The target is the segment polarity protein dishevelled homolog DVL-1.

Target sequence: GPLGSDHSLNIVTVTLNMERHHFLGISIVGQSNDRGDGGIYIGSIMKGGAVAADGRIEPGDMLLQVNDVNFENMSNDDAVRVLREIVSQTGPISLTVAKATD

Starting minibinder: GAREMGVYYSSMQLIVGQLLQNGKYEEALALAKETLERAKREDAELFENLKDFFRDVFARQGLAKEIQKVIDEVAGQ

Predicted starting complex, target first:
Amino acid sequence: GPLGSDHSLNIVTVTLNMERHHFLGISIVGQSNDRGDGGIYIGSIMKGGAVAADGRIEPGDMLLQVNDVNFENMSNDDAVRVLREIVSQTGPISLTVAKATD
Amino acid sequence: GAREMGVYYSSMQLIVGQLLQNGKYEEALALAKETLERAKREDAELFENLKDFFRDVFARQGLAKEIQKVIDEVAGQ
Repeated sequence: GPLGSDHSLNIVTVTLNMERHHFLGISIVGQSNDRGDGGIYIGSIMKGGAVAADGRIEPGDMLLQVNDVNFENMSNDDAVRVLREIVSQTGPISLTVAKATD
Repeated sequence: GAREMGVYYSSMQLIVGQLLQNGKYEEALALAKETLERAKREDAELFENLKDFFRDVFARQGLAKEIQKVIDEVAGQ
């Protein structure tokens, strides 16, 4: 369109109450890009988990943040380190994703 | 409670997935084993779901035999 800059990202945050489901039920995929724009993406969503029950997140969405941990400028090795920091948290899990386009 | 377990297991799913993407296969298998051992003690339905989850994600990385060995070891404990 004439305002091409207005359709770049569709960012959605979903908050999952983990009372009915004891896990998210997602796999992640991701790779560093030699152009610096790599990321972590939702690979698959299994039935029986909280994400499938919610329905808003789809395979191919880019995972930007879990709770208060942002992955956008983080190496894959650093992502492991910060995900380990989430392990001891309690309460709901918030996932922030950029919806896949085209 | 159940809410505390949800964060733990969800975090483990993400960490195992990231380790696999990083090529850290031994670490991923060890963590999957630890996760399954805890689930077996805590919730039989969760244990079944996590077995299916780990079978899928490891098989996509060419590690179907390795994860099945881990699953069999945990189930036999």

All structures and effects described here came from computational predictions, not from measurements.

The first mutant of the binder, L19W/F53P, was predicted to bind worse than the starting design and could not be placed reliably. L19, in the first helix, had touched the target's V80, while F53, in the third, had covered the target's I26, S27 and M46. Proline removes that ring and tends to break helices, though the bulky tryptophan may also have contributed.

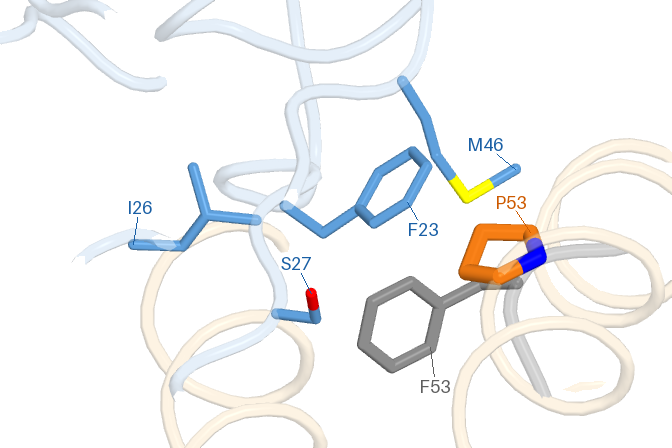
F53P laid onto the earlier pose near the target's F23, I26, S27 and M46, with the old side chain gray, the new one orange and target residues blue. Here and below, any dashes link polar atoms that lie close in one sampled model; the text follows the consensus of the predictions, so the two can differ.

L14Y/Q21K was expected to be a weaker binder, and its position was uncertain. In the first helix, L14 had rested against the target's L24, I26, V66 and L83, a greasy setting for a tyrosine hydroxyl. Lysine also removed the Q21 amide that bonded to the target's G30 backbone.

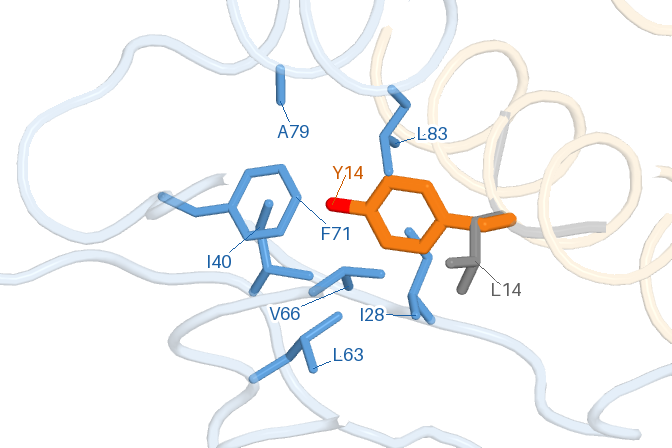
L14Y laid onto the earlier pose among the target's I28, V66, A79 and L83.

Y8N/G17K was also predicted to bind worse, with no dependable pose. Asparagine may have been too small to replace Y8 against the target's V87, and lysine put a long, charged chain where glycine had grazed the target's I28.

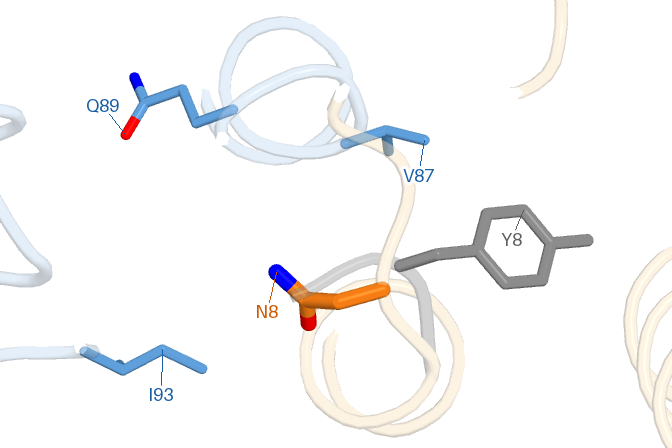
Y8N laid onto the earlier pose near the target's V87, Q89 and I93.

Q18I/Q21N was predicted to bind much better and became the best design so far. Q18 had lain against the target's A79, V80 and L83, whereas isoleucine met I40, N76 and V80. The shorter N21 kept the hydrogen bond to the target's G30 backbone and added bonds to I28 and Q31. Closer pairing with this strand edge may explain the gain, but neither substitution was tested alone.

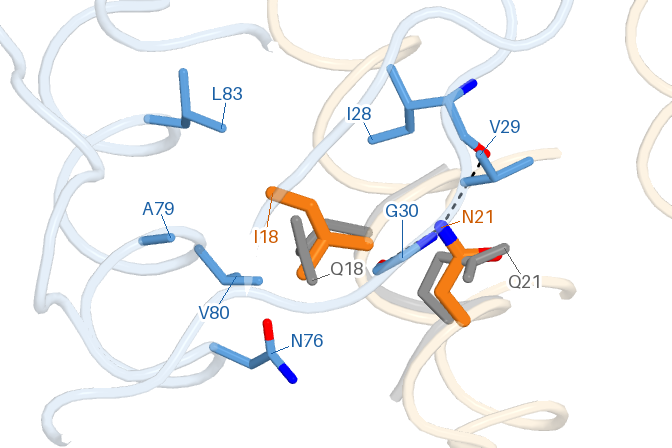
Q18I and Q21N with the target's I28, V29, G30, N76 and V80.

G6L/G17F was expected to be a far weaker binder and had no trustworthy pose. Both glycines lay close to the target, G6 by its M18, H22 and I93, and G17 by its I28. Large side chains may have crowded the first helix out of place.

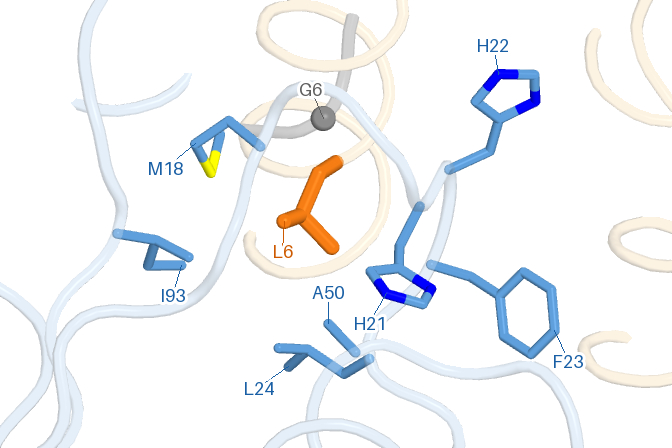
G6L near the target's M18, H22, F23 and I93.

For V7R/Q13A/F53Y, predicted binding was much worse and the placement unreliable. Arginine put a charge where valine had nestled against the target's V87, Q89, T90 and I93. Alanine could not make Q13's bonds to the target's G25 and I26 backbone, and tyrosine added a hydroxyl to the ring facing its I26 and M46. Any of these could have hurt.

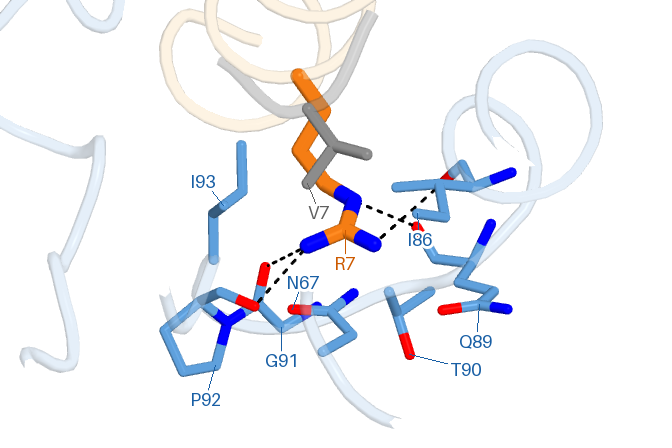
V7R near the target's Q89, T90 and I93.

L50F/F53Q, both in the third helix, was predicted to bind worse. F50 touched the target's F23 as leucine had. Q53 reached the target's F23 and M46 but let go of I26, suggesting that a flexible amide covered this nonpolar surface less well than a ring.

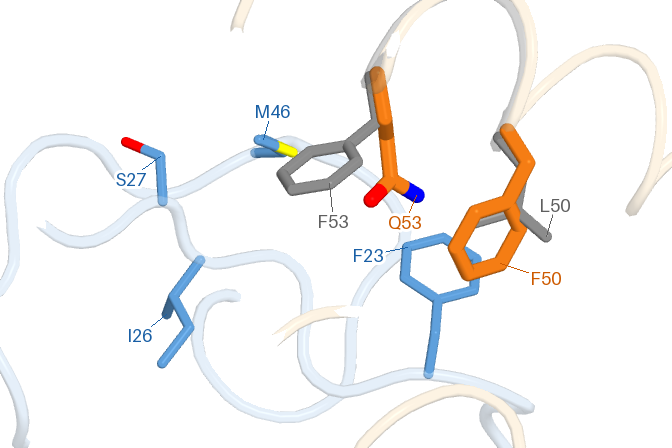
F53Q and L50F with the target's F23, I26, S27 and M46.

E4D/L14F was likewise expected to be a weaker binder. D4 stayed against the target's T90 and added a bond to its G91 backbone. F14 reached deeper than leucine, to the target's I28, L63, V66 and L95, but left L83, and the binder's Q13 lost its bond to the target's I26. The larger ring may have nudged the helix out of its fit.

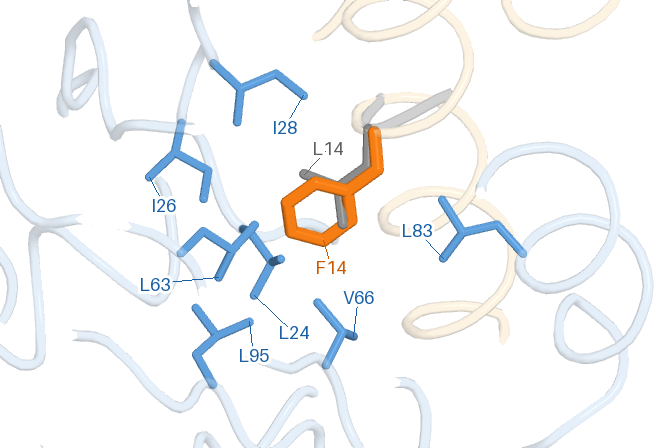
L14F among the target's L24, I26, I28, L63, V66 and L95.

Y9W/L14E was predicted to bind far worse, and no convincing pose emerged. Y9 had only brushed the target's H22 and F23. The likelier cause was glutamate replacing leucine against the target's L24, I26 and L83, since burying an unpaired charge is costly.

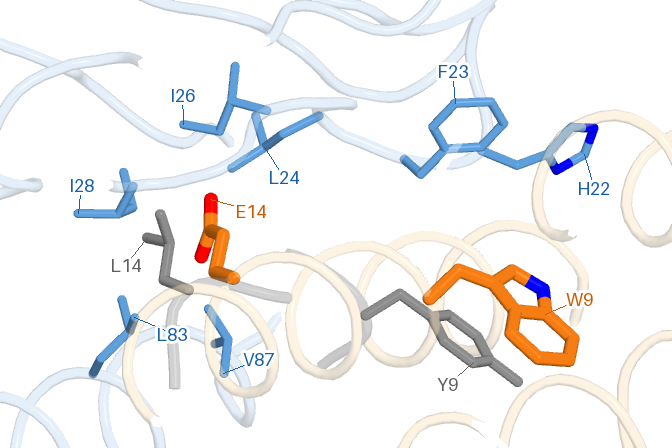
L14E and Y9W near the target's H22, F23, L24, I26 and L83.

With E4A/N21D, the design was expected to be a much weaker binder. Alanine gave up most of E4's contact with the target's T90. D21 still bonded to the target's G30 but lost I28, V29 and Q31, perhaps because aspartate, unlike asparagine, cannot donate a side-chain hydrogen bond to a backbone carbonyl.

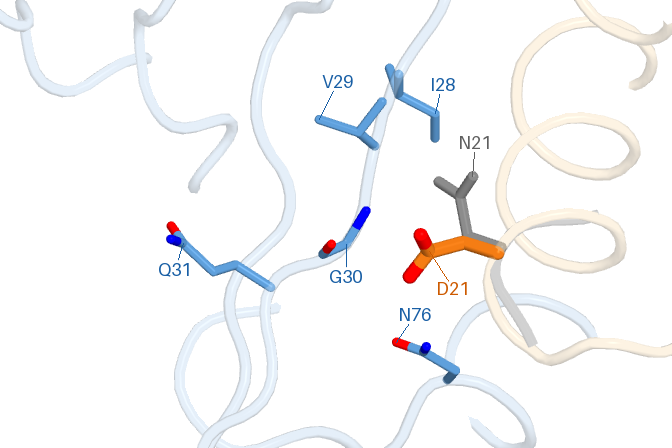
N21D beside the target's I28, V29, G30 and Q31.

R3Q/G6R was predicted to bind much worse. Position 3 hardly met the target before or after. R6 bonded to the backbone of the target's M18 and H21 and leaned on H22, but the binder's Q13 lost its hold on the target's G25 and I26. In this pose, the arginine may have gained its contacts at its neighbor's expense.

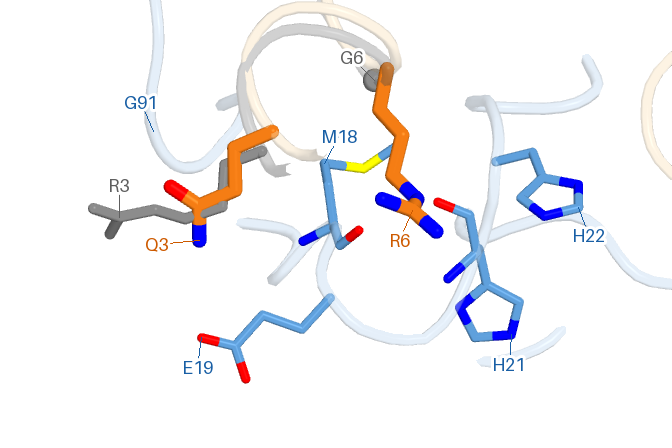
G6R and R3Q near the target's M18, E19, H21, H22 and G91.

Y8W/Q13M was expected to be a far stronger binder and took over as the best design so far. Methionine traded Q13's backbone hydrogen bonds for packing against the target's F23, G25 and M46, a patch that plausibly suits a flexible, nonpolar chain. Y8 had skimmed the target's V87, and W8 made no lasting contact. The binder also shifted, with R3 bonding to the target's S88 backbone and V7 moving from its Q89 and T90 toward S88.

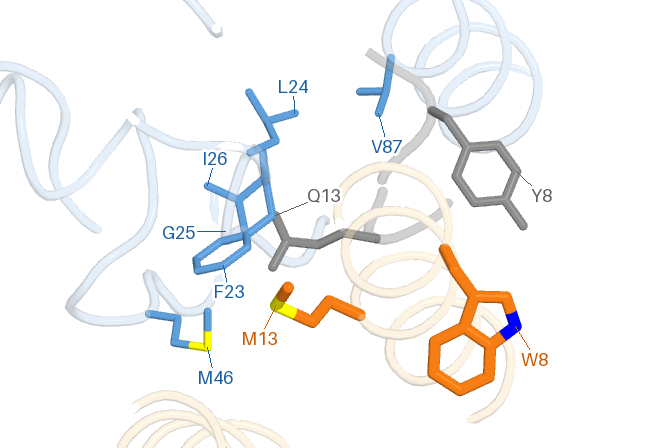
Q13M and Y8W with the target's F23, G25, I26, M46 and V87.

M13Q/D56L was predicted to bind far worse. Glutamine bonded to the target's L24 and G25 backbone but lost M46, and the binder slid back toward its earlier placement. In the third helix, L56 touched the target's M46 but gave up aspartate's hydrogen bond to S44. The result was consistent with methionine mattering, without isolating it.

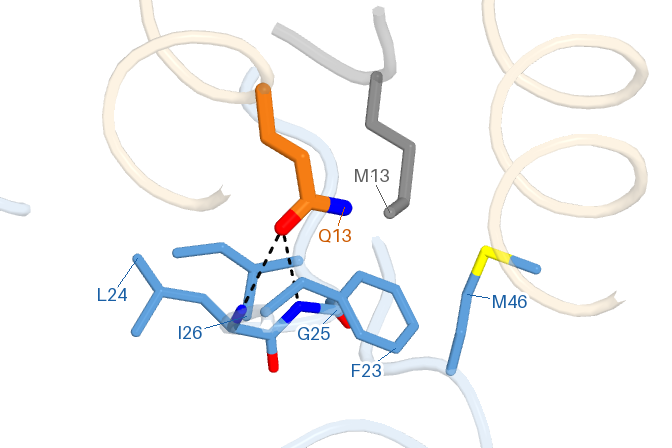
M13Q with the target's F23, L24, G25, I26 and M46.

G17E/L50F was also expected to be a much weaker binder. E17 reached the target's V29 and hydrogen-bonded to S27, while F50 kept leucine's contact with its M46. However, the binder's N22, L46 and F53 lost touch with the target's D77, M46 and I26, respectively. A side chain at 17 may have wedged the partners apart.

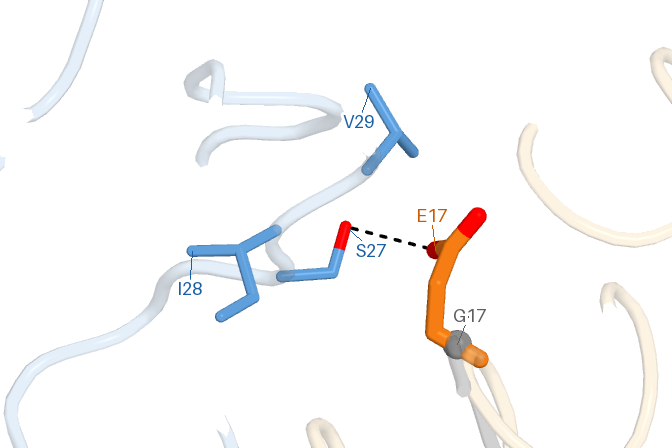
G17E beside the target's S27, I28 and V29.

R3E/G6R/I18S was predicted to bind about as well as the best design so far and was not kept. E3 lost arginine's bond to the target's S88, while R6, in this shifted pose, met the target's H22 and bonded to its V87 backbone. S18 retained the target's V80 and swapped isoleucine's packing on N76 and D77 for a hydrogen bond to D77. Gains and losses may have canceled.

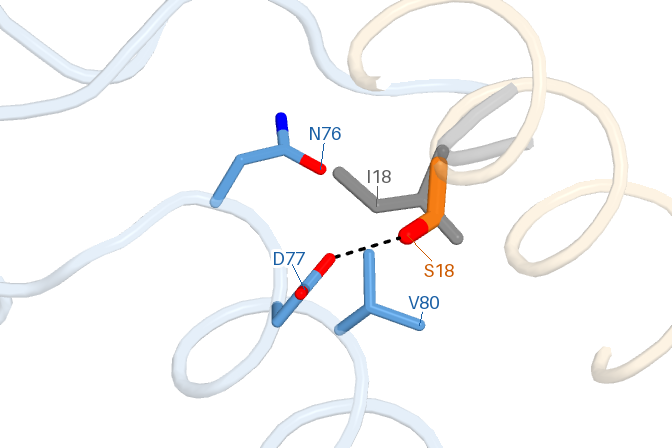
I18S near the target's N76, D77 and V80.

L14Y/D56S was predicted to bind much worse. Serine preserved the hydrogen bond to the target's S44, though with less packing. Tyrosine kept leucine's contacts with the target's I26, L83 and R84 and added V80, but the binder's S11 and I18 lost packing on the target's R84 and D77. Again, a ring at 14 seemed to disturb its neighbors.

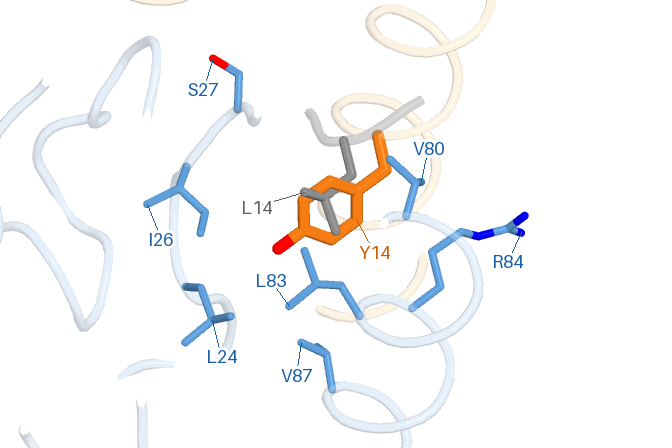
L14Y among the target's I26, V80, L83 and R84.

S11E/I18Q/Q61R was expected to be a stronger binder and was kept. E11 turned serine's hydrogen bond with the target's R84 into a salt bridge. Q18, the starting residue restored, now bonded to the target's D77 while still touching V80. R61 only grazed the target's V29, where glutamine had made no steady contact. The polar pairings at 11 and 18 were the likeliest source of the gain.

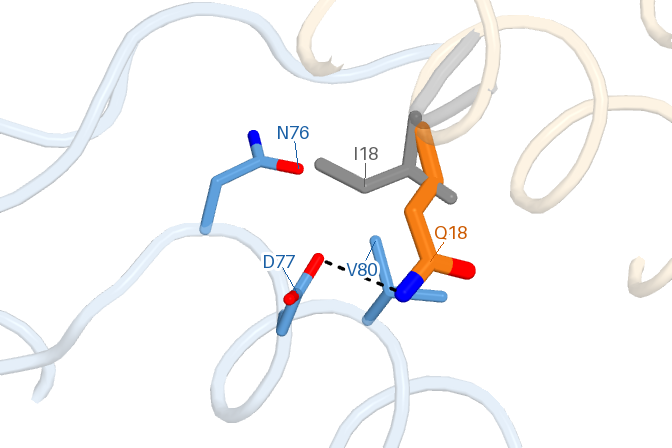
I18Q near the target's N76, D77 and V80.

That mutant was the best overall. It differed from the start by Y8W/S11E/Q13M/Q21N/Q61R and was predicted to bind far better, with a confidently modelled interface.

Final sequence: GAREMGVWYSEMMLIVGQLLNNGKYEEALALAKETLERAKREDAELFENLKDFFRDVFARRGLAKEIQKVIDEVAGQ

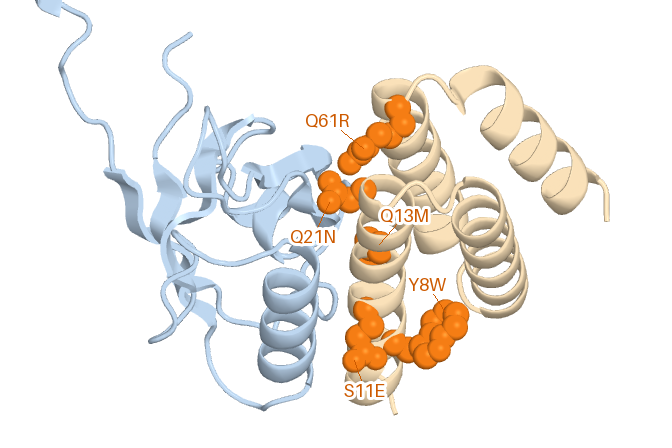
The final complex, with the target pale blue, the binder pale orange and side chains that differ from the start as orange spheres.

The predictions favored a nonpolar center on the binder: leucine at 14 against the target's I26 and L83, methionine at 13 over its G25 and M46, and phenylalanine at 53 across its I26, S27 and M46. The binder's V7, L46 and L50 extended this packing. Around it, they favored matched polar partners: glutamate at 11 for the target's R84, asparagine at 21 for its G30 backbone, Q18 and N22 for its D77, and aspartate at 56 for its S44.

They argued against rings or a charge at 14, large side chains in place of G17, aspartate at 21 and replacing F53. Bulk at 6 was tolerated only in one mutant in the shifted pose. Because substitutions always came in groups, these preferences remain inferences, but new contacts repeatedly failed to improve predicted binding when established ones were lost nearby.